# A nanobody against Trichoplax leucine-rich repeat-containing protein 1

The surface that the nanobody covered on leucine-rich repeat-containing protein 1, from Trichoplax sp. H2, was made mostly of strands, together with a loop and the end of the modelled chain. It mixed aromatic side chains with small and polar residues. Every structure and effect described here came from computation, and none was measured.

Target sequence, possibly one domain of the protein: GPLGSTIITSLQRKEGHSLGFSITGGFKQADGQYSGIYISKIAKDSIAAVDGKLSAGDILLKINDESMTNVPHSRAVQMLRSEGKIITIVASRQQ

Starting nanobody: QVQLQESGGGLVQPGGSLRLSCAASGSIFFIFRMGWYRQTPGNQRELVATITNDGTTNYADSLKGRFTISRENAENTVYLQMNSLKPEDTAIYYCKYLVIGRGFKLKTYWGQGTQVTVSS

The two are predicted to dock like this:
Amino acid sequence: GPLGSTIITSLQRKEGHSLGFSITGGFKQADGQYSGIYISKIAKDSIAAVDGKLSAGDILLKINDESMTNVPHSRAVQMLRSEGKIITIVASRQQ
Amino acid sequence: QVQLQESGGGLVQPGGSLRLSCAASGSIFFIFRMGWYRQTPGNQRELVATITNDGTTNYADSLKGRFTISRENAENTVYLQMNSLKPEDTAIYYCKYLVIGRGFKLKTYWGQGTQVTVSS
């Protein structure tokens, strides 16, 4: 599709550890819509890095069962910090 | 708008070395990935190497070990060190950046290319 190839991965949270990726975006724009949510960095030796499927520049489409299209940055952060042990990420990668 | 400018190309003898650089200017909010591609007459651009903003590199298999991609600390310049050059490395080399710029939109940009010619 227009967003490129789709990546789907499930990351198992470890007690006391972050998933190891940072996000940017979700900022309100002039038209009242929120910009996309992008992975900005994958921390070395992290859960996300060991999984190996996500990369900087990927746009987040879903976290678990919730769409990341047109959501504020704070909501995306909240979803990434939710209590579940398994976090499923659907992302898209531009070629 | 973002503009990319390659430099460092030229004529070199087989076995020689060149270092290409690519500087980005314009309205850049965030750079996710930078890369080098090359093109010979009659063919599509082919991947040479990429580097993400966290330092992860990827190389075309046939070029691994002879070419090294790197970036400067400022993150707006990417380099390609080319060693042990062969005549088949003769091509126009293009840089490509994946960035977010004006309007917070993800876009790819290409440079205009720099000629590398390997000949005795």

Numbering runs sequentially along each chain, without an antibody scheme. Each variant was made from and compared with the best design so far, called the reference, which at first was the starting nanobody.

## CDR1, CDR2 and the aromatic residue of CDR3

F29Y, in CDR1, decreased predicted affinity. The binder's F29 had only grazed target T24, and the tyrosine variant could not be placed on the target with confidence. So light a contact did not explain the cost of an added hydroxyl.

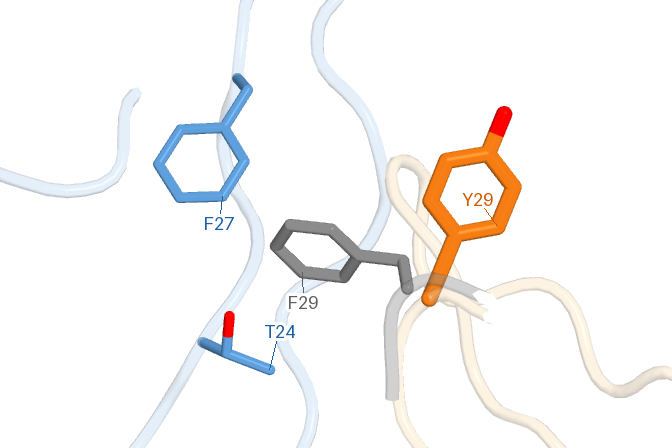
F29Y near target T24 and F27, with the variant laid onto the earlier pose, the old side chain gray, the new one orange and target residues blue. Here and below, any dashes link polar atoms that lie close in one sampled model; the text goes by what most predictions agree on, which may be fewer bonds.

F104G, in CDR3, was also expected to reduce affinity. The phenyl ring had rested against target T24, G25, F27, S35 and Y38, and no reliable pose emerged without it. Glycine removes that packing surface and makes a loop more flexible, and this reference may have had too little support elsewhere to compensate.

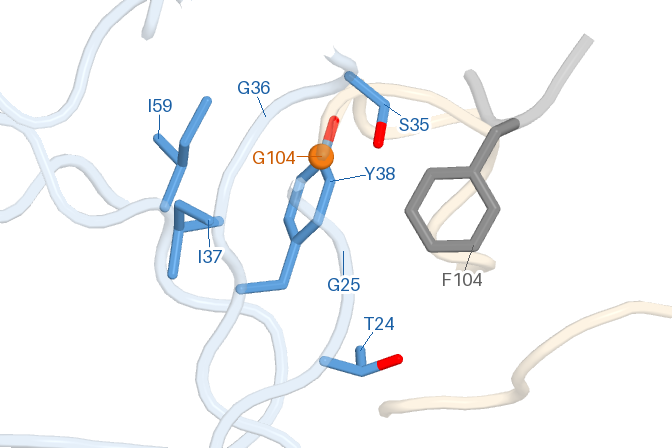
F104G laid onto the earlier pose, among target residues including T24, G25, S35 and Y38.

Pairing F29Y with D54E, in CDR2, lowered predicted affinity. The binder's D54 had hydrogen-bonded to the backbone of target I42 while F29 brushed T24, and the variant's placement was uncertain. Since F29Y was unfavorable alone, the part played by the longer acid remained unclear.

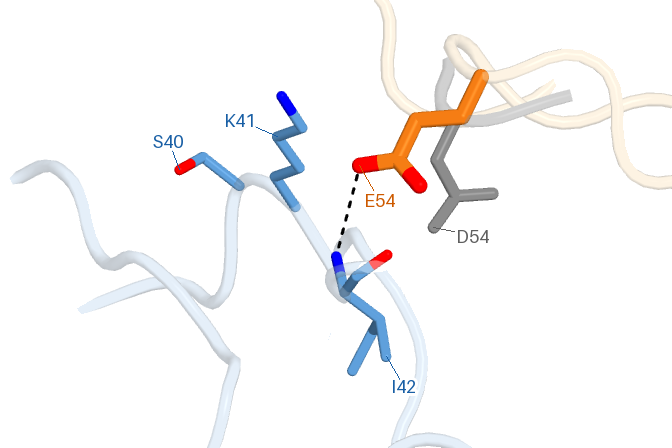
D54E beside target S40, K41 and I42.

With R33Y, in CDR1, predicted affinity fell sharply. The arginine had made a hydrogen bond to the backbone of target Q94, and the variant had no dependable pose. A rigid ring probably could not reproduce the reach of a long, flexible hydrogen-bond donor. The starting nanobody remained the reference.

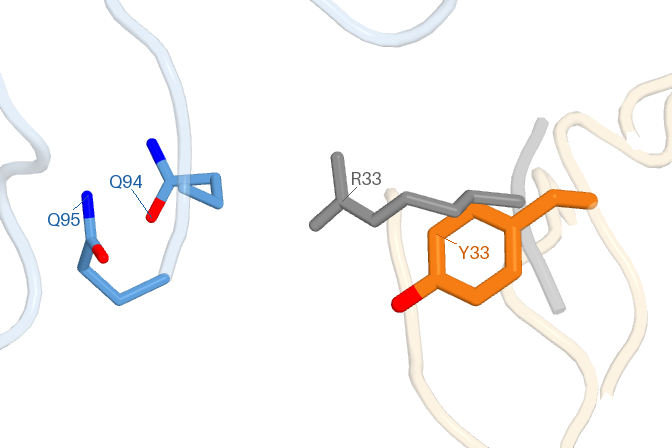
R33Y beside target Q94 and Q95.

## Around target Y38 and the chain end

I100L and G103S, made together in CDR3, greatly increased predicted affinity. Leucine lay against target Y38 as isoleucine had, while S103 only brushed target Q29, to which the G103 backbone had been hydrogen-bonded. Elsewhere, binder F29 gained packing with target F27 and binder D54 with target K41, while binder F104 lost its packing with target G25.

The interface may have settled into a better overall fit, but neither change could be credited separately. Both were carried forward in the new reference.

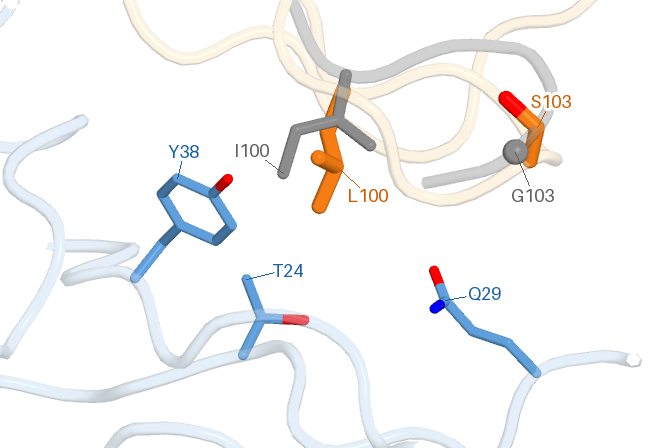
I100L and G103S with target T24, Q29 and Y38.

Repeating R33Y on this reference caused another large decrease in predicted affinity. Here the arginine had made only glancing contact with target A56, Q94 and Q95, yet the tyrosine variant again lacked a trustworthy pose. Those contacts did not account for so large a loss, although ring bulk or the missing positive charge could have mattered both times.

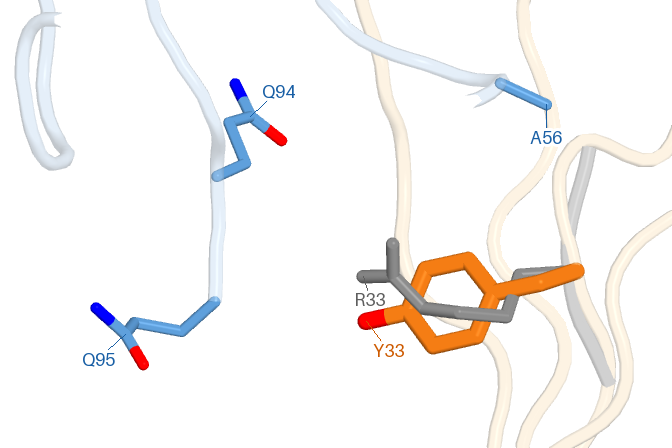
R33Y laid onto the earlier pose, near target A56, Q94 and Q95.

L106Q, in CDR3, was expected to enhance affinity. Leucine had packed against target Y38 and Q94. Glutamine kept the Y38 contact, gave up the packing with Q94 and formed a hydrogen bond to the backbone of target G57. It probably suited the site because its methylene groups can lie against a ring while its amide reaches a polar partner. The reference now carried I100L, G103S and L106Q.

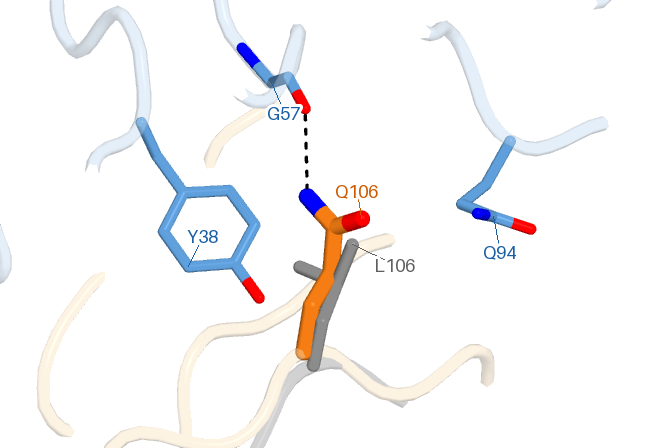
L106Q with target Y38, G57 and Q94.

## The patch at target F27 and the middle of CDR3

F29Y and F104G together left predicted affinity about the same. Y29 packed against target F27 as phenylalanine had, whereas G104 lost the ring's packing with target F27 and S35 and merely skimmed that area. New packing of binder F32 with target I39 and binder L100 with target F27 may have made up the difference. Neither change was kept.

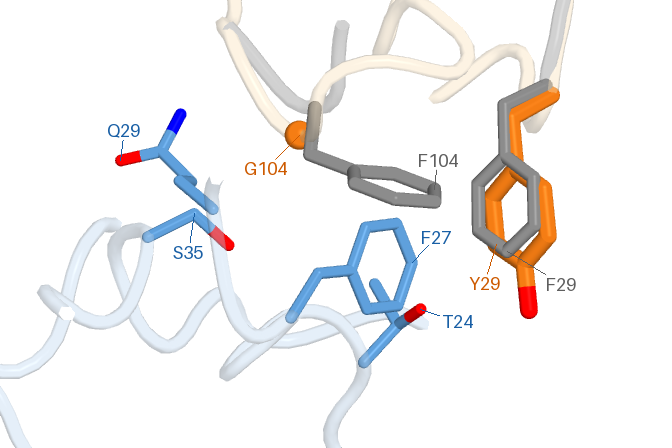
F104G and F29Y with target T24, F27, Q29 and S35.

F29Y alone decreased predicted affinity against the same reference. The nanobody took a different pose, in which Y29 left target F27 for S35 and G36, made a backbone-to-backbone hydrogen bond with G36 and bonded to the backbone of target T69. Added hydrogen bonds thus did not guarantee a better design. Tyrosine had been tolerated alongside G104, which suggested that its effect depended on the room available near target F27.

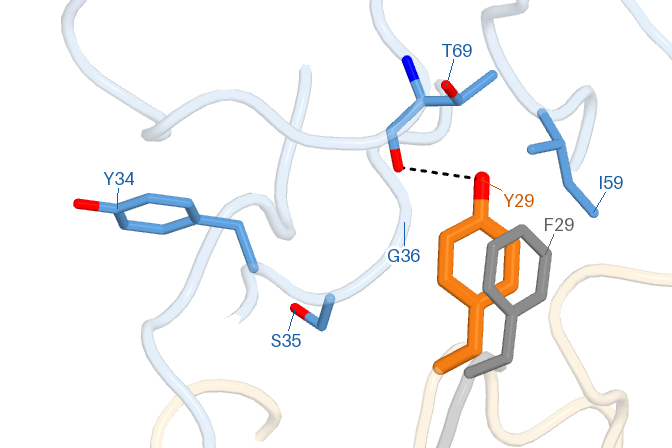
F29Y with the old binder laid onto the new pose, near target Y34, S35, G36, I59 and T69.

F104G alone made no appreciable difference to predicted affinity. Packing with target F27 and S35 again dwindled to light contact, but binder L100 reached F27 and the backbone of binder S103 hydrogen-bonded to target Q29. The ring that had mattered in the starting design appeared dispensable here, perhaps because the altered CDR3 could compensate. The reference kept F104.

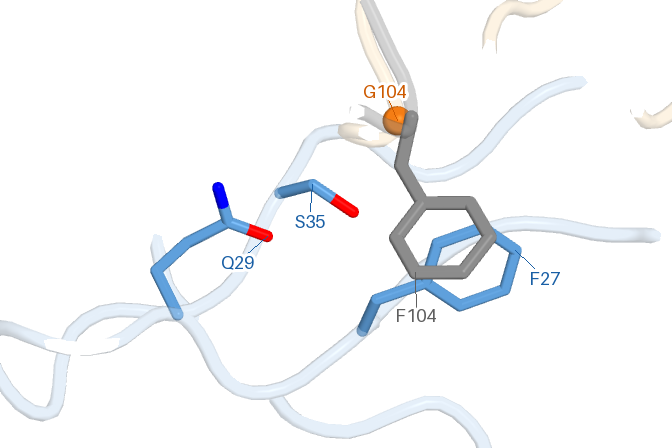
F104G with target F27, Q29 and S35.

Predicted affinity was essentially unchanged by R102F, in CDR3. Neither arginine nor phenylalanine held a steady contact with the target, which probably explained why exchanging a charge for a ring mattered so little. The backbone of binder Q106 gained a hydrogen bond to target Y38 without evident benefit, and the change was not retained.

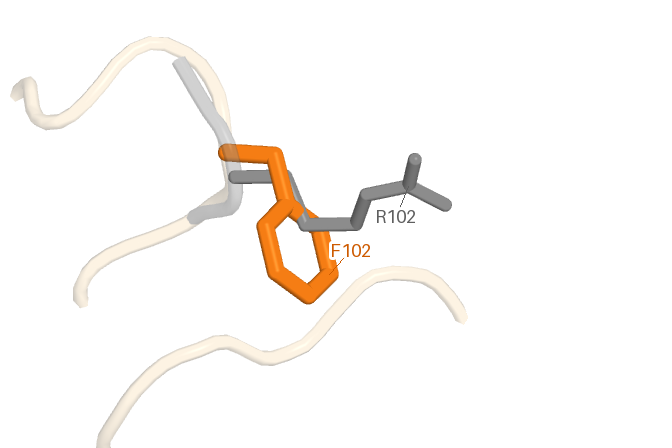
R102F, with no target residue close enough to be drawn.

## The target strand from Y38 to I42

L100R, in CDR3, was expected to reduce affinity greatly. Leucine had lain against target Y38, and with arginine the complex could not be modelled confidently. A long, charged side chain was probably a poor substitute for a compact hydrocarbon at this site.

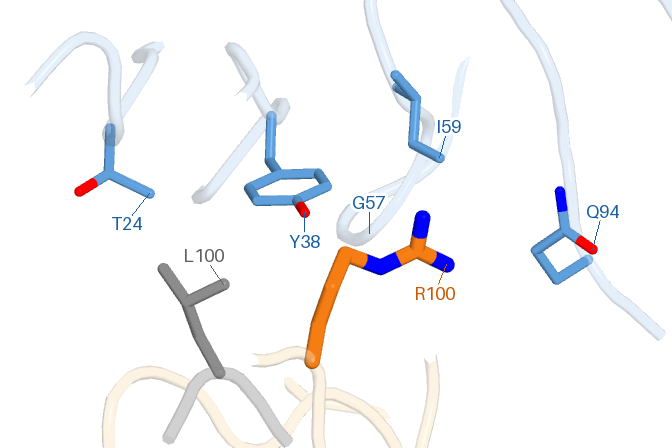
L100R among target T24, Y38, G57, I59 and Q94.

L100D likewise produced a steep drop in predicted affinity. In place of the leucine contact with target Y38, there was no convincing pose. Aspartate offers little nonpolar surface and is costly to remove from water. With both charges disfavored, the position seemed to need hydrophobic packing.

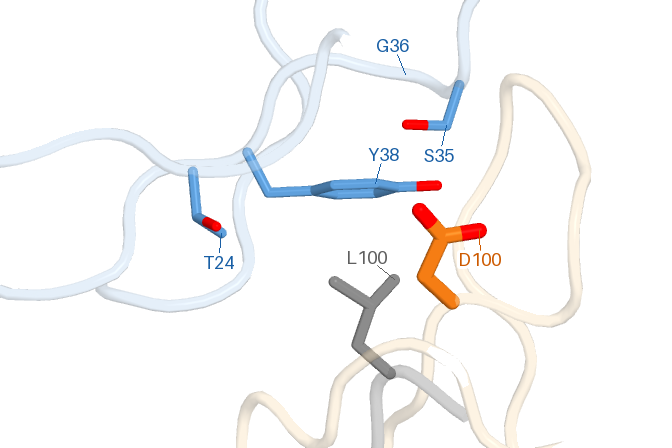
L100D among target T24, S35, G36 and Y38.

Combining D54E with F104G strongly decreased predicted affinity. The binder's D54 had packed against target K41 and hydrogen-bonded to the I42 backbone, but E54 only grazed them. G104 again skimmed the patch that the ring had covered. Because F104G alone had been neutral on this reference, the comparison pointed to D54E, at least in this pairing. Its extra methylene probably put the carboxylate out of position for the backbone bond.

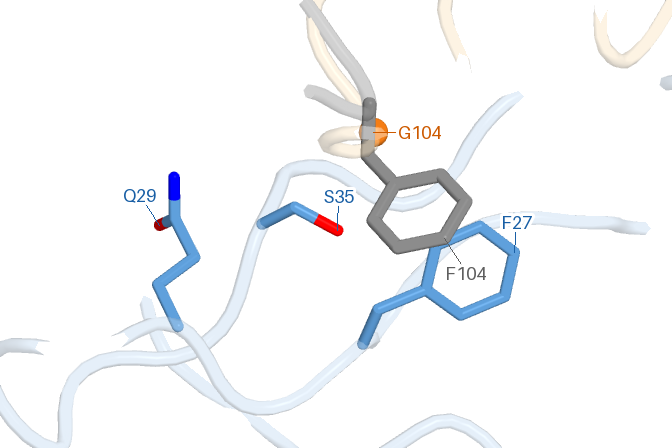
F104G beside target F27, Q29 and S35.

When F29Y and D54E were combined on this reference, predicted affinity dropped by a large margin. The pose shifted, with Y29 moving from target F27 to S35, G36 and T69 and bonding to the backbones of the latter two. E54 lost the aspartate's hold on target K41 and I42 and lightly met A56. The loss exceeded that of F29Y alone, again suggesting a preference for the shorter acid.

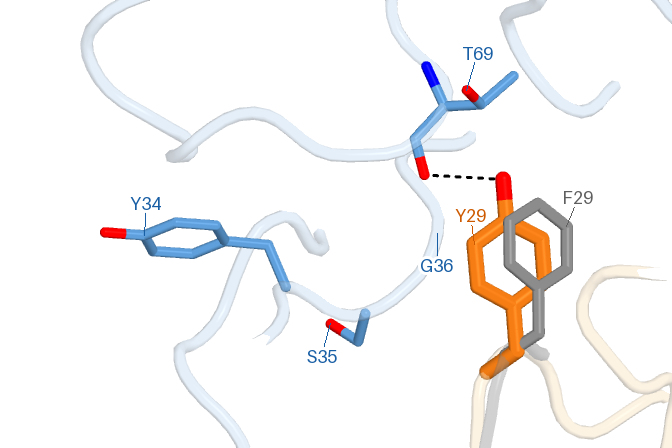
F29Y with the old binder laid onto the new pose, near target Y34, S35, G36 and T69.

L100Q decreased predicted affinity, though less than the charged replacements had. Glutamine traded the packing with target Y38 for a hydrogen bond to target T24. Binder F32 and K105 gained packing with target I39 and Q29, respectively, and the binder's Q106 backbone bonded to Y38. These additions apparently did not make up for losing the nonpolar side chain, and L100 stayed.

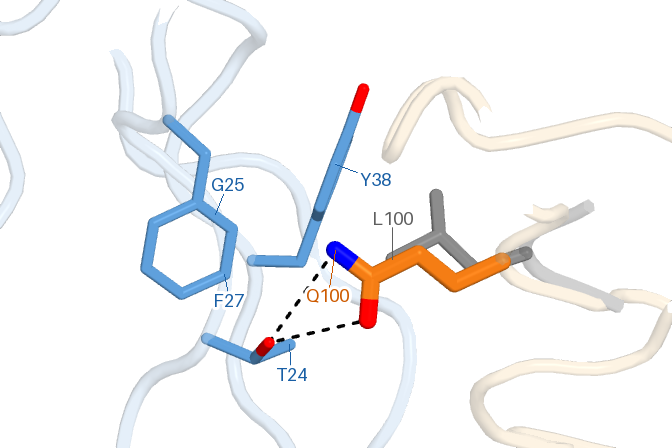
L100Q with target T24, G25, F27 and Y38.

## The whole interface

The best design carried I100L, G103S and L106Q. Its interface was modelled with confidence, and its predicted affinity was far above that of the starting nanobody.

Final sequence: QVQLQESGGGLVQPGGSLRLSCAASGSIFFIFRMGWYRQTPGNQRELVATITNDGTTNYADSLKGRFTISRENAENTVYLQMNSLKPEDTAIYYCKYLVLGRSFKQKTYWGQGTQVTVSS

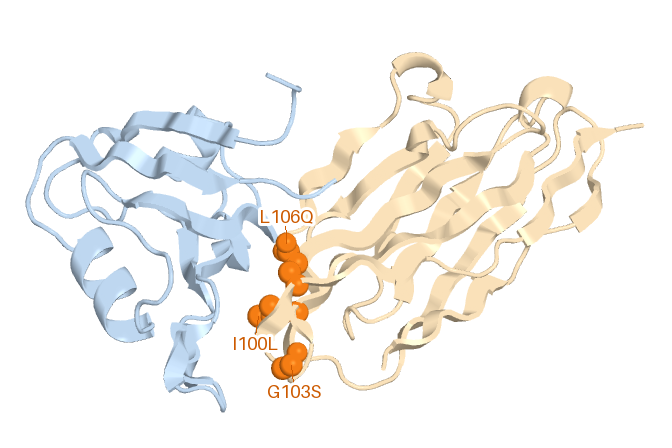
The final complex, with the target pale blue, the binder pale orange and the side chains changed by I100L, G103S and L106Q as orange spheres.

The predictions favored a binder that covered target Y38 and F27 with nonpolar surface and offered polar groups to the target backbone. In CDR3, this meant hydrophobic leucine at 100, introduced together with serine at 103, and glutamine at 106 to touch both Y38 and the G57 backbone. Elsewhere they favored phenylalanine at 29 against target F27, arginine at 33 by the Q94 backbone and the short aspartate at 54 by K41 and I42.

Other binder positions took part but were never varied. F30 packed against target S40, T52 against A56, and F32 across T24, Y38, S40, A56 and G57, while N53 and K96 bonded to the backbones of target S40 and Q95, respectively.

The predictions argued against charged residues or glutamine at binder position 100, tyrosine at 33, tyrosine at 29 while F104 was present, and glutamate at 54, which was tested only in pairs. They left most freedom at 102, which accepted phenylalanine, and at 104, which accepted glycine only in the design with the other CDR3 changes in place.